# Changes to a minibinder against a peptidyl-prolyl cis-trans isomerase

Target, a peptidyl-prolyl cis-trans isomerase: MDQHTGRQTAVILETSMGVIQLELYSHHAPKTCHNFSELANRGYYNGTVFHRVVADFMAQGGDPTGTGRGGRSIYGDKFEDEIHPELRFTGAGILAMANSGPNSNTSQFFLTLAPTPHLDKKHTIFGRVQEGLKVLERIGSVNVDSEDRPREPVKILKARVVEKQA

Starting binder: MDFKELIETLKTEAPKAFKKFVELYKEGKEDEAIESLAKYVSKNKITGVAGLSLEELKKLFKELIKSEEFKEFLKQ

Every structure and outcome here is a computed prediction, and none has been confirmed by experiment.

## T9→I/T12→I/E13→I

Judge the T9→I/T12→I/E13→I variant: does binding to the target drop? No, it is predicted to climb, and this variant becomes the parent sequence for further changes.

In the binder's first helix, I9 now rests against target H118, while I12 and I13 keep the contacts with target F57 and H118. Position 13 loses its hydrogen bond to H118 but retains its backbone bond to target R52. Elsewhere, binder I46 reaches target M58 and Q60, and binder E5 loses its salt bridge to target K122. Nonpolar side chains probably suit these aromatic rings, though no single change can be credited.

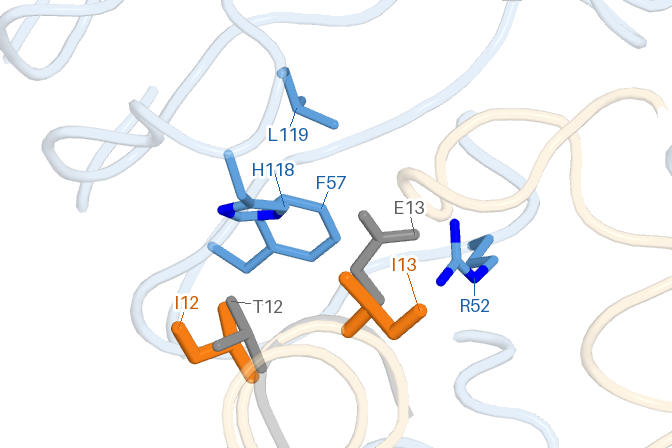
E13→I and T12→I near target R52, F57, H118 and L119, with old side chains gray, new ones orange and target residues blue. In every panel, a dashed line is a polar contact in that particular model; the discussion ignores those that don't recur across predictions.

## G51→S

Is G51→S tolerated without loss of affinity? Yes, predicted affinity even improves, and S51 joins the parent sequence.

This loop glycine only grazes target S100 and G101. Serine adds a hydrogen bond to the G101 backbone, which may outweigh the loss of a backbone bond between binder K45 and target N99.

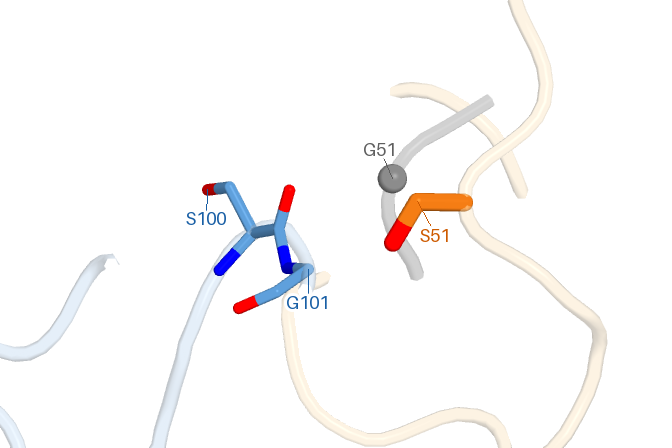
G51→S beside target S100 and G101.

## P15→S/I46→E

What happens to binding if we go with P15→S/I46→E? Predicted binding gets much weaker, and the parent sequence stays.

The variant has no reliable placement on the target. In the parent, P15 in the second helix touches target V54, while loop residue I46 fills a pocket formed by target M58, Q60, A98, F110, L119 and H123. Burying a charge in that largely nonpolar pocket is probably costly, though either change could be responsible.

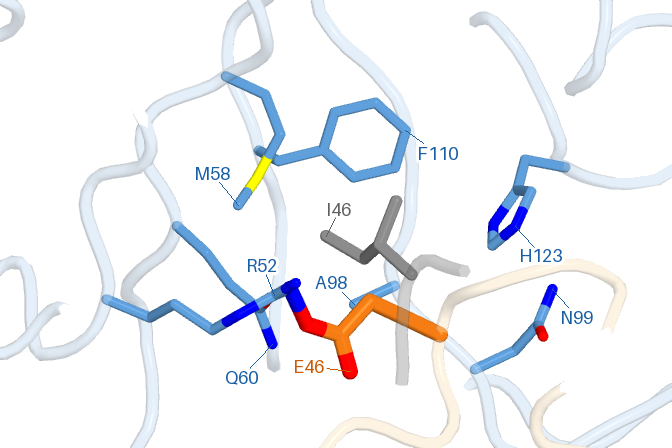
I46→E among target R52, M58, Q60, A98, N99, F110 and H123.

## P15→E

Judge P15→E: does binding drop? Yes, it drops sharply in the prediction, so P15 stays.

This change alone leaves the docking uncertain. Proline's compact, nonpolar ring may suit target V54 better than a charged side chain, and may also help shape the helix.

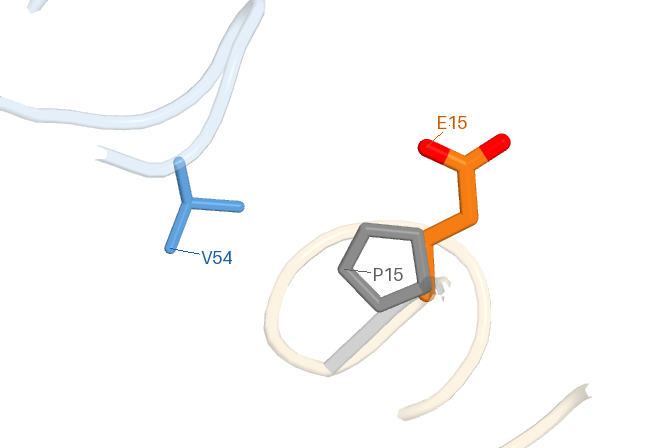
P15→E near target V54, with the variant laid onto the parent's pose.

## I13→L/Y40→F/I46→Q

Is I13→L/Y40→F/I46→Q tolerated? No, much of the predicted affinity is lost, and the parent is retained.

No dependable complex emerges, so explanations are tentative. Phenylalanine lacks the hydroxyl of Y40, a third-helix residue that hydrogen-bonds to target R52 and D148. Glutamine makes the pocket residue polar, and leucine alters the shape facing target F57.

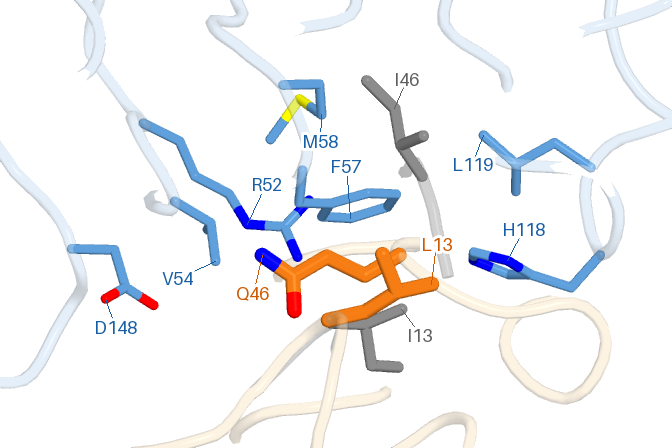
I46→Q and I13→L overlaid on the parent's pose, near target R52, F57, M58 and H118.

## Y40→F/K45→P

What happens with Y40→F/K45→P? Modelled binding weakens greatly, and neither change is kept.

F40 touches target E147 but loses the hydrogen bonds to R52 and D148. In the loop, K45 lies along target A98, N99 and Q108 and hydrogen-bonds to S100, whereas proline keeps only the N99 contact. Losing polar anchors at both sites plausibly explains the decline.

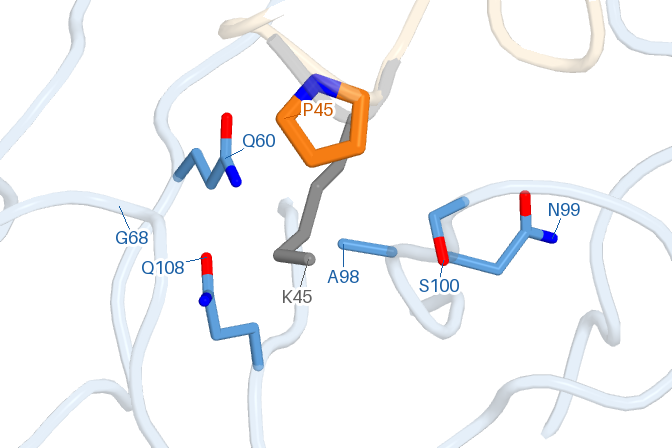
K45→P near target A98, N99, S100 and Q108.

## Y40→W

Judge Y40→W: does binding drop? Yes, the predicted drop is large, and Y40 remains.

The model cannot place this variant with confidence. Tryptophan is aromatic too, but bulkier and without a hydroxyl, so it probably cannot reproduce tyrosine's link to target R52 and D148.

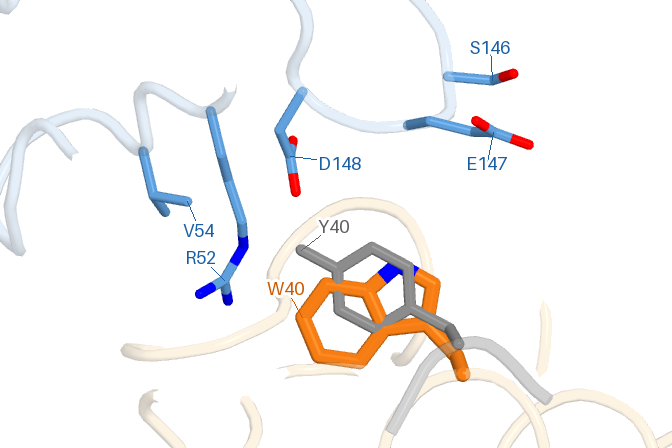
Y40→W near target R52, V54, S146, E147 and D148.

## I9→M/I46→Y

Is I9→M/I46→Y tolerated? No, computed affinity falls steeply, and the parent stands.

M9 preserves the contact with target H118. Y46, however, gives up the pocket contacts and the backbone bond to target R52, making a backbone bond to target N99 instead. Binder G48 also loses its bond to target K122. The ring appears too large for the pocket.

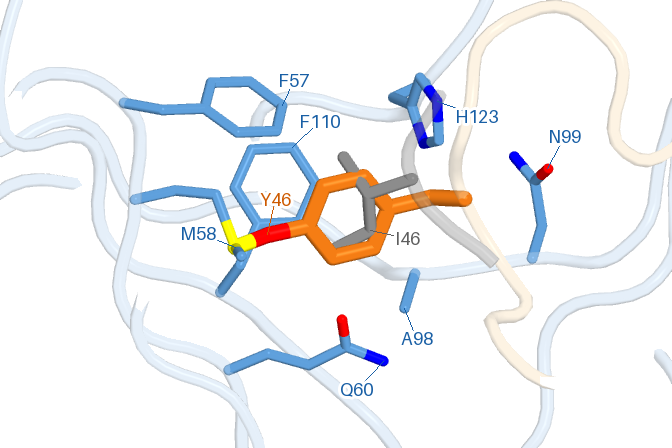
I46→Y near target F57, M58, Q60, A98, N99, F110 and H123.

## K45→R/G48→E

What happens if we go with K45→R/G48→E? Predicted binding gets weaker, so the parent is unchanged.

R45 trades the hydrogen bond to target S100 for bonds to the R69 and N99 backbones. In the same loop, E48 forms a salt bridge with target K122, replacing glycine's backbone bond, while binder I9 loses touch with target H118. An exposed salt bridge may not repay those losses.

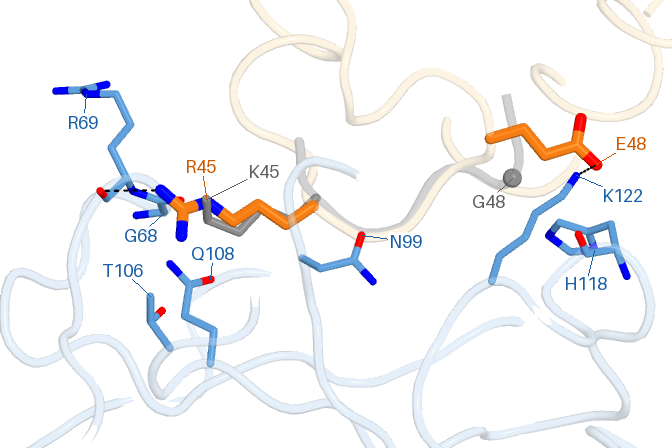
K45→R and G48→E near target G68, R69, N99, H118 and K122.

## I46→V/A50→G

Judge I46→V/A50→G: does binding drop? No, it climbs in the prediction, and both changes enter the parent sequence.

V46 keeps isoleucine's pocket contacts and backbone bond to target R52, and also reaches target F57. The smaller branched side chain may seat more comfortably. Loop position 50 has no consistent target contact before or after, but glycine could contribute by letting the loop adjust.

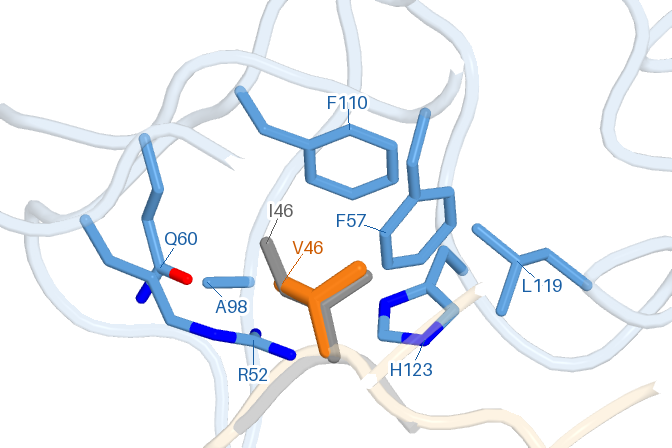
I46→V among target R52, F57, Q60, A98, F110, L119 and H123.

## I12→M/K45→S/V46→L

Is I12→M/K45→S/V46→L tolerated? No, predicted affinity suffers badly, and none of the changes is kept.

M12 extends beyond target F57 to T116 and H118, and S45 swaps lysine's contacts for hydrogen bonds to target R52 and Q60. L46 stays in the pocket but loses target Q60, L119 and the backbone bond to R52. This suggests that the loop shifts, and that being nonpolar may not be enough at position 46.

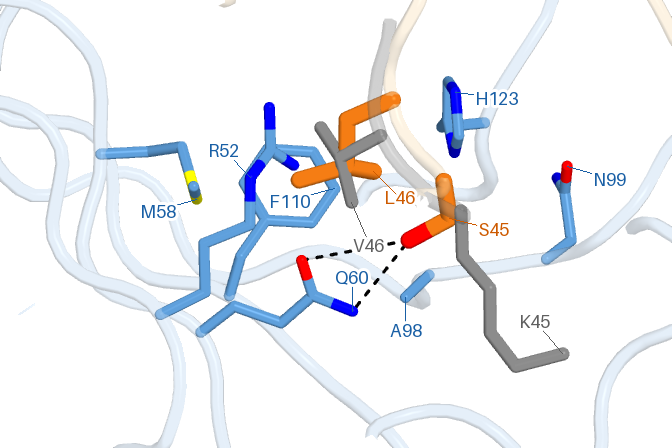
V46→L and K45→S near target R52, M58, Q60, A98, F110 and H123.

## I13→P/K43→R/S51→N

What happens with I13→P/K43→R/S51→N? Binding is expected to be far weaker, so the parent stays.

No trustworthy arrangement is available to separate the causes. Proline could distort the first helix where I13 binds target R52, F57 and H118. R43 keeps the charge behind K43's salt bridge to target E147, and S51 by now only brushes the target, so those changes look milder.

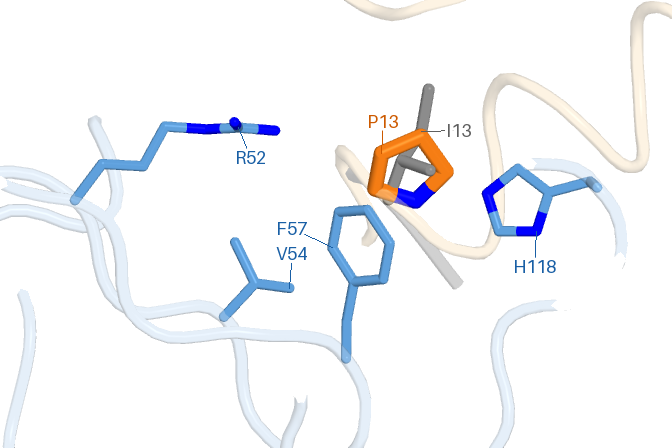
I13→P near target R52, V54, F57 and H118.

## K45→R

Judge K45→R alone: does binding drop? No, predicted binding holds about steady, and the parent keeps K45.

Arginine gives up target A98 and S100 but still touches N99 and Q108, and hydrogen-bonds to the target backbone at G68, R69 and N99. The exchange seems even. That casts suspicion on G48→E in the earlier pair, although the parent was different then.

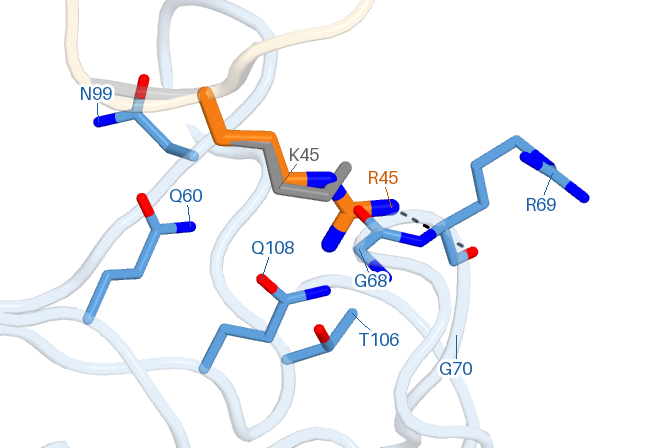
K45→R near target G68, R69, N99 and Q108.

## I13→V/Y40→I/K45→I

Is I13→V/Y40→I/K45→I tolerated? No, the predicted loss of affinity is large, and the variant is set aside.

V13 preserves isoleucine's contacts. I40 still touches target E147 but has no hydrogen bonds to R52 or D148, and I45 lies against target A98, N99 and S100 without bonding to S100. Nonpolar contact seems a poor substitute at these polar sites.

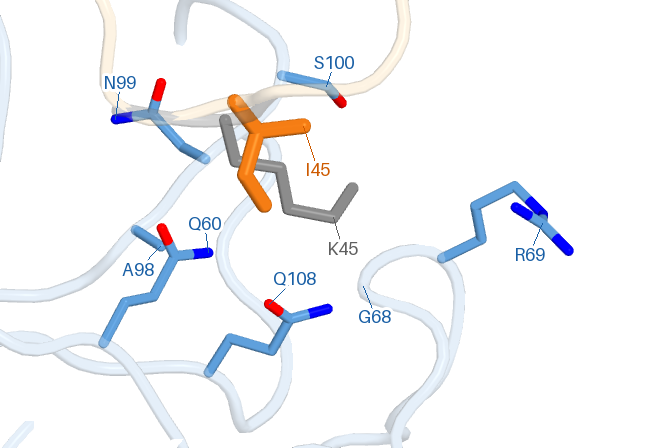
K45→I near target A98, N99, S100 and Q108.

## K45→Y/V46→Y

What happens if we go with K45→Y/V46→Y? Computed binding becomes much weaker, and the parent is retained.

Y45 covers much the same surface as lysine but lacks the hydrogen bond to target S100. Y46 leaves the pocket and merely leans on target R52, again suggesting that tyrosine does not fit.

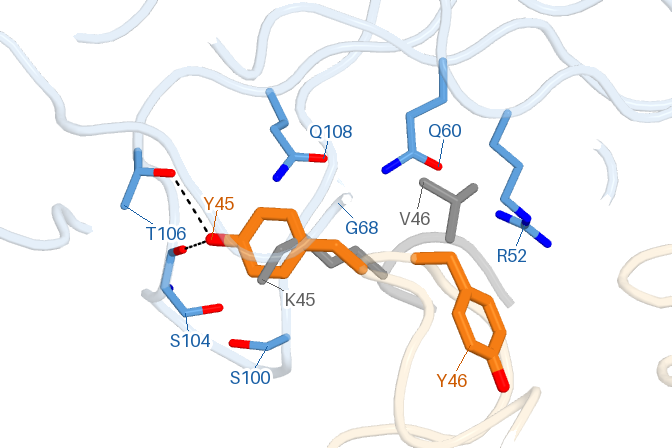
K45→Y and V46→Y near target R52, Q60, S100 and Q108.

## P15→L/K45→L/V46→H

Judge P15→L/K45→L/V46→H: does binding drop? Yes, it is predicted to fall a long way, so the parent stands.

The bound position is too uncertain to show new contacts. The variant removes the proline beside target V54, loses the amine near target S100 and replaces the pocket valine with a polar ring. Any of these could contribute.

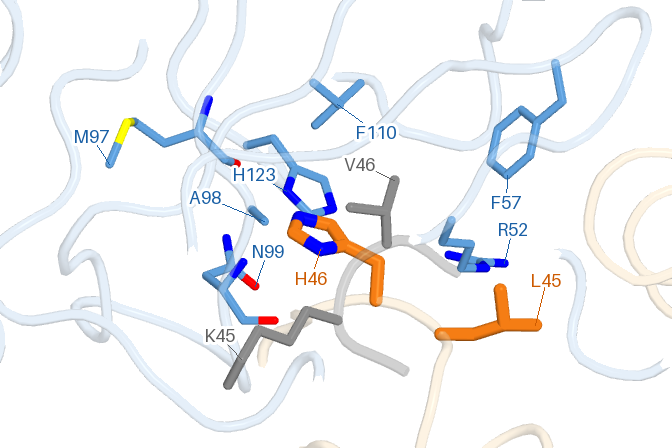
V46→H and K45→L overlaid on the parent's pose, near target R52, F57, A98, N99 and F110.

## I13→E/V46→I

Is I13→E/V46→I tolerated? No, predicted affinity is lower, and the parent keeps I13 and V46.

Both changes restore starting residues. E13 regains its hydrogen bond to target H118, but I46 loses the pocket and only skims target R52. Binder I9 loses target H118, and binder K43 loses its salt bridge to target E147. Since I46 occupies the pocket in earlier parents carrying I13, position 13 may influence how the loop seats.

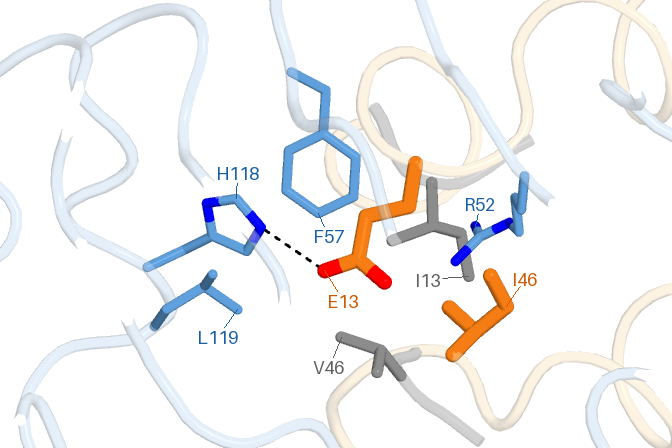
V46→I and I13→E near target R52, F57, H118 and L119, with the parent laid onto the variant's pose.

## What this target wants from a binder

The best design carries T9→I/T12→I/E13→I/I46→V/A50→G/G51→S. It is predicted to bind far better than the starting binder, with a confidently modelled interface.

Its sequence: MDFKELIEILKIIAPKAFKKFVELYKEGKEDEAIESLAKYVSKNKVTGVGSLSLEELKKLFKELIKSEEFKEFLKQ

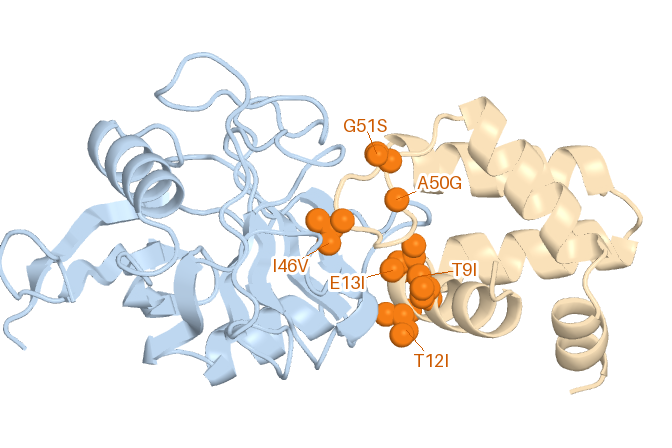
The whole final complex, with the target pale blue, the binder pale orange and side chains that differ from the start as orange spheres.

The predictions favor a small, branched, nonpolar residue at binder position 46, filling the target pocket around M58, A98, F110 and L119 while its backbone bonds to R52. Valine fares best, though it is tested together with G50. Variants with aromatic, polar or charged residues at 46 all fare poorly, as does the one with leucine.

They also favor isoleucines at binder positions 9, 12 and 13 against target F57 and H118, proline at 15 against target V54, and tyrosine at 40 bonding to target R52 and D148. Binder position 45 suits a long, positive side chain, either lysine or arginine. Serine at 51 helps, although its hydrogen bond does not persist.

The clearest things to avoid are glutamate at binder position 15 and tryptophan at 40, each sharply weakening predicted binding on its own. On less direct evidence, the predictions also favor keeping glycine at 48 and keeping nonpolar residues out of 45.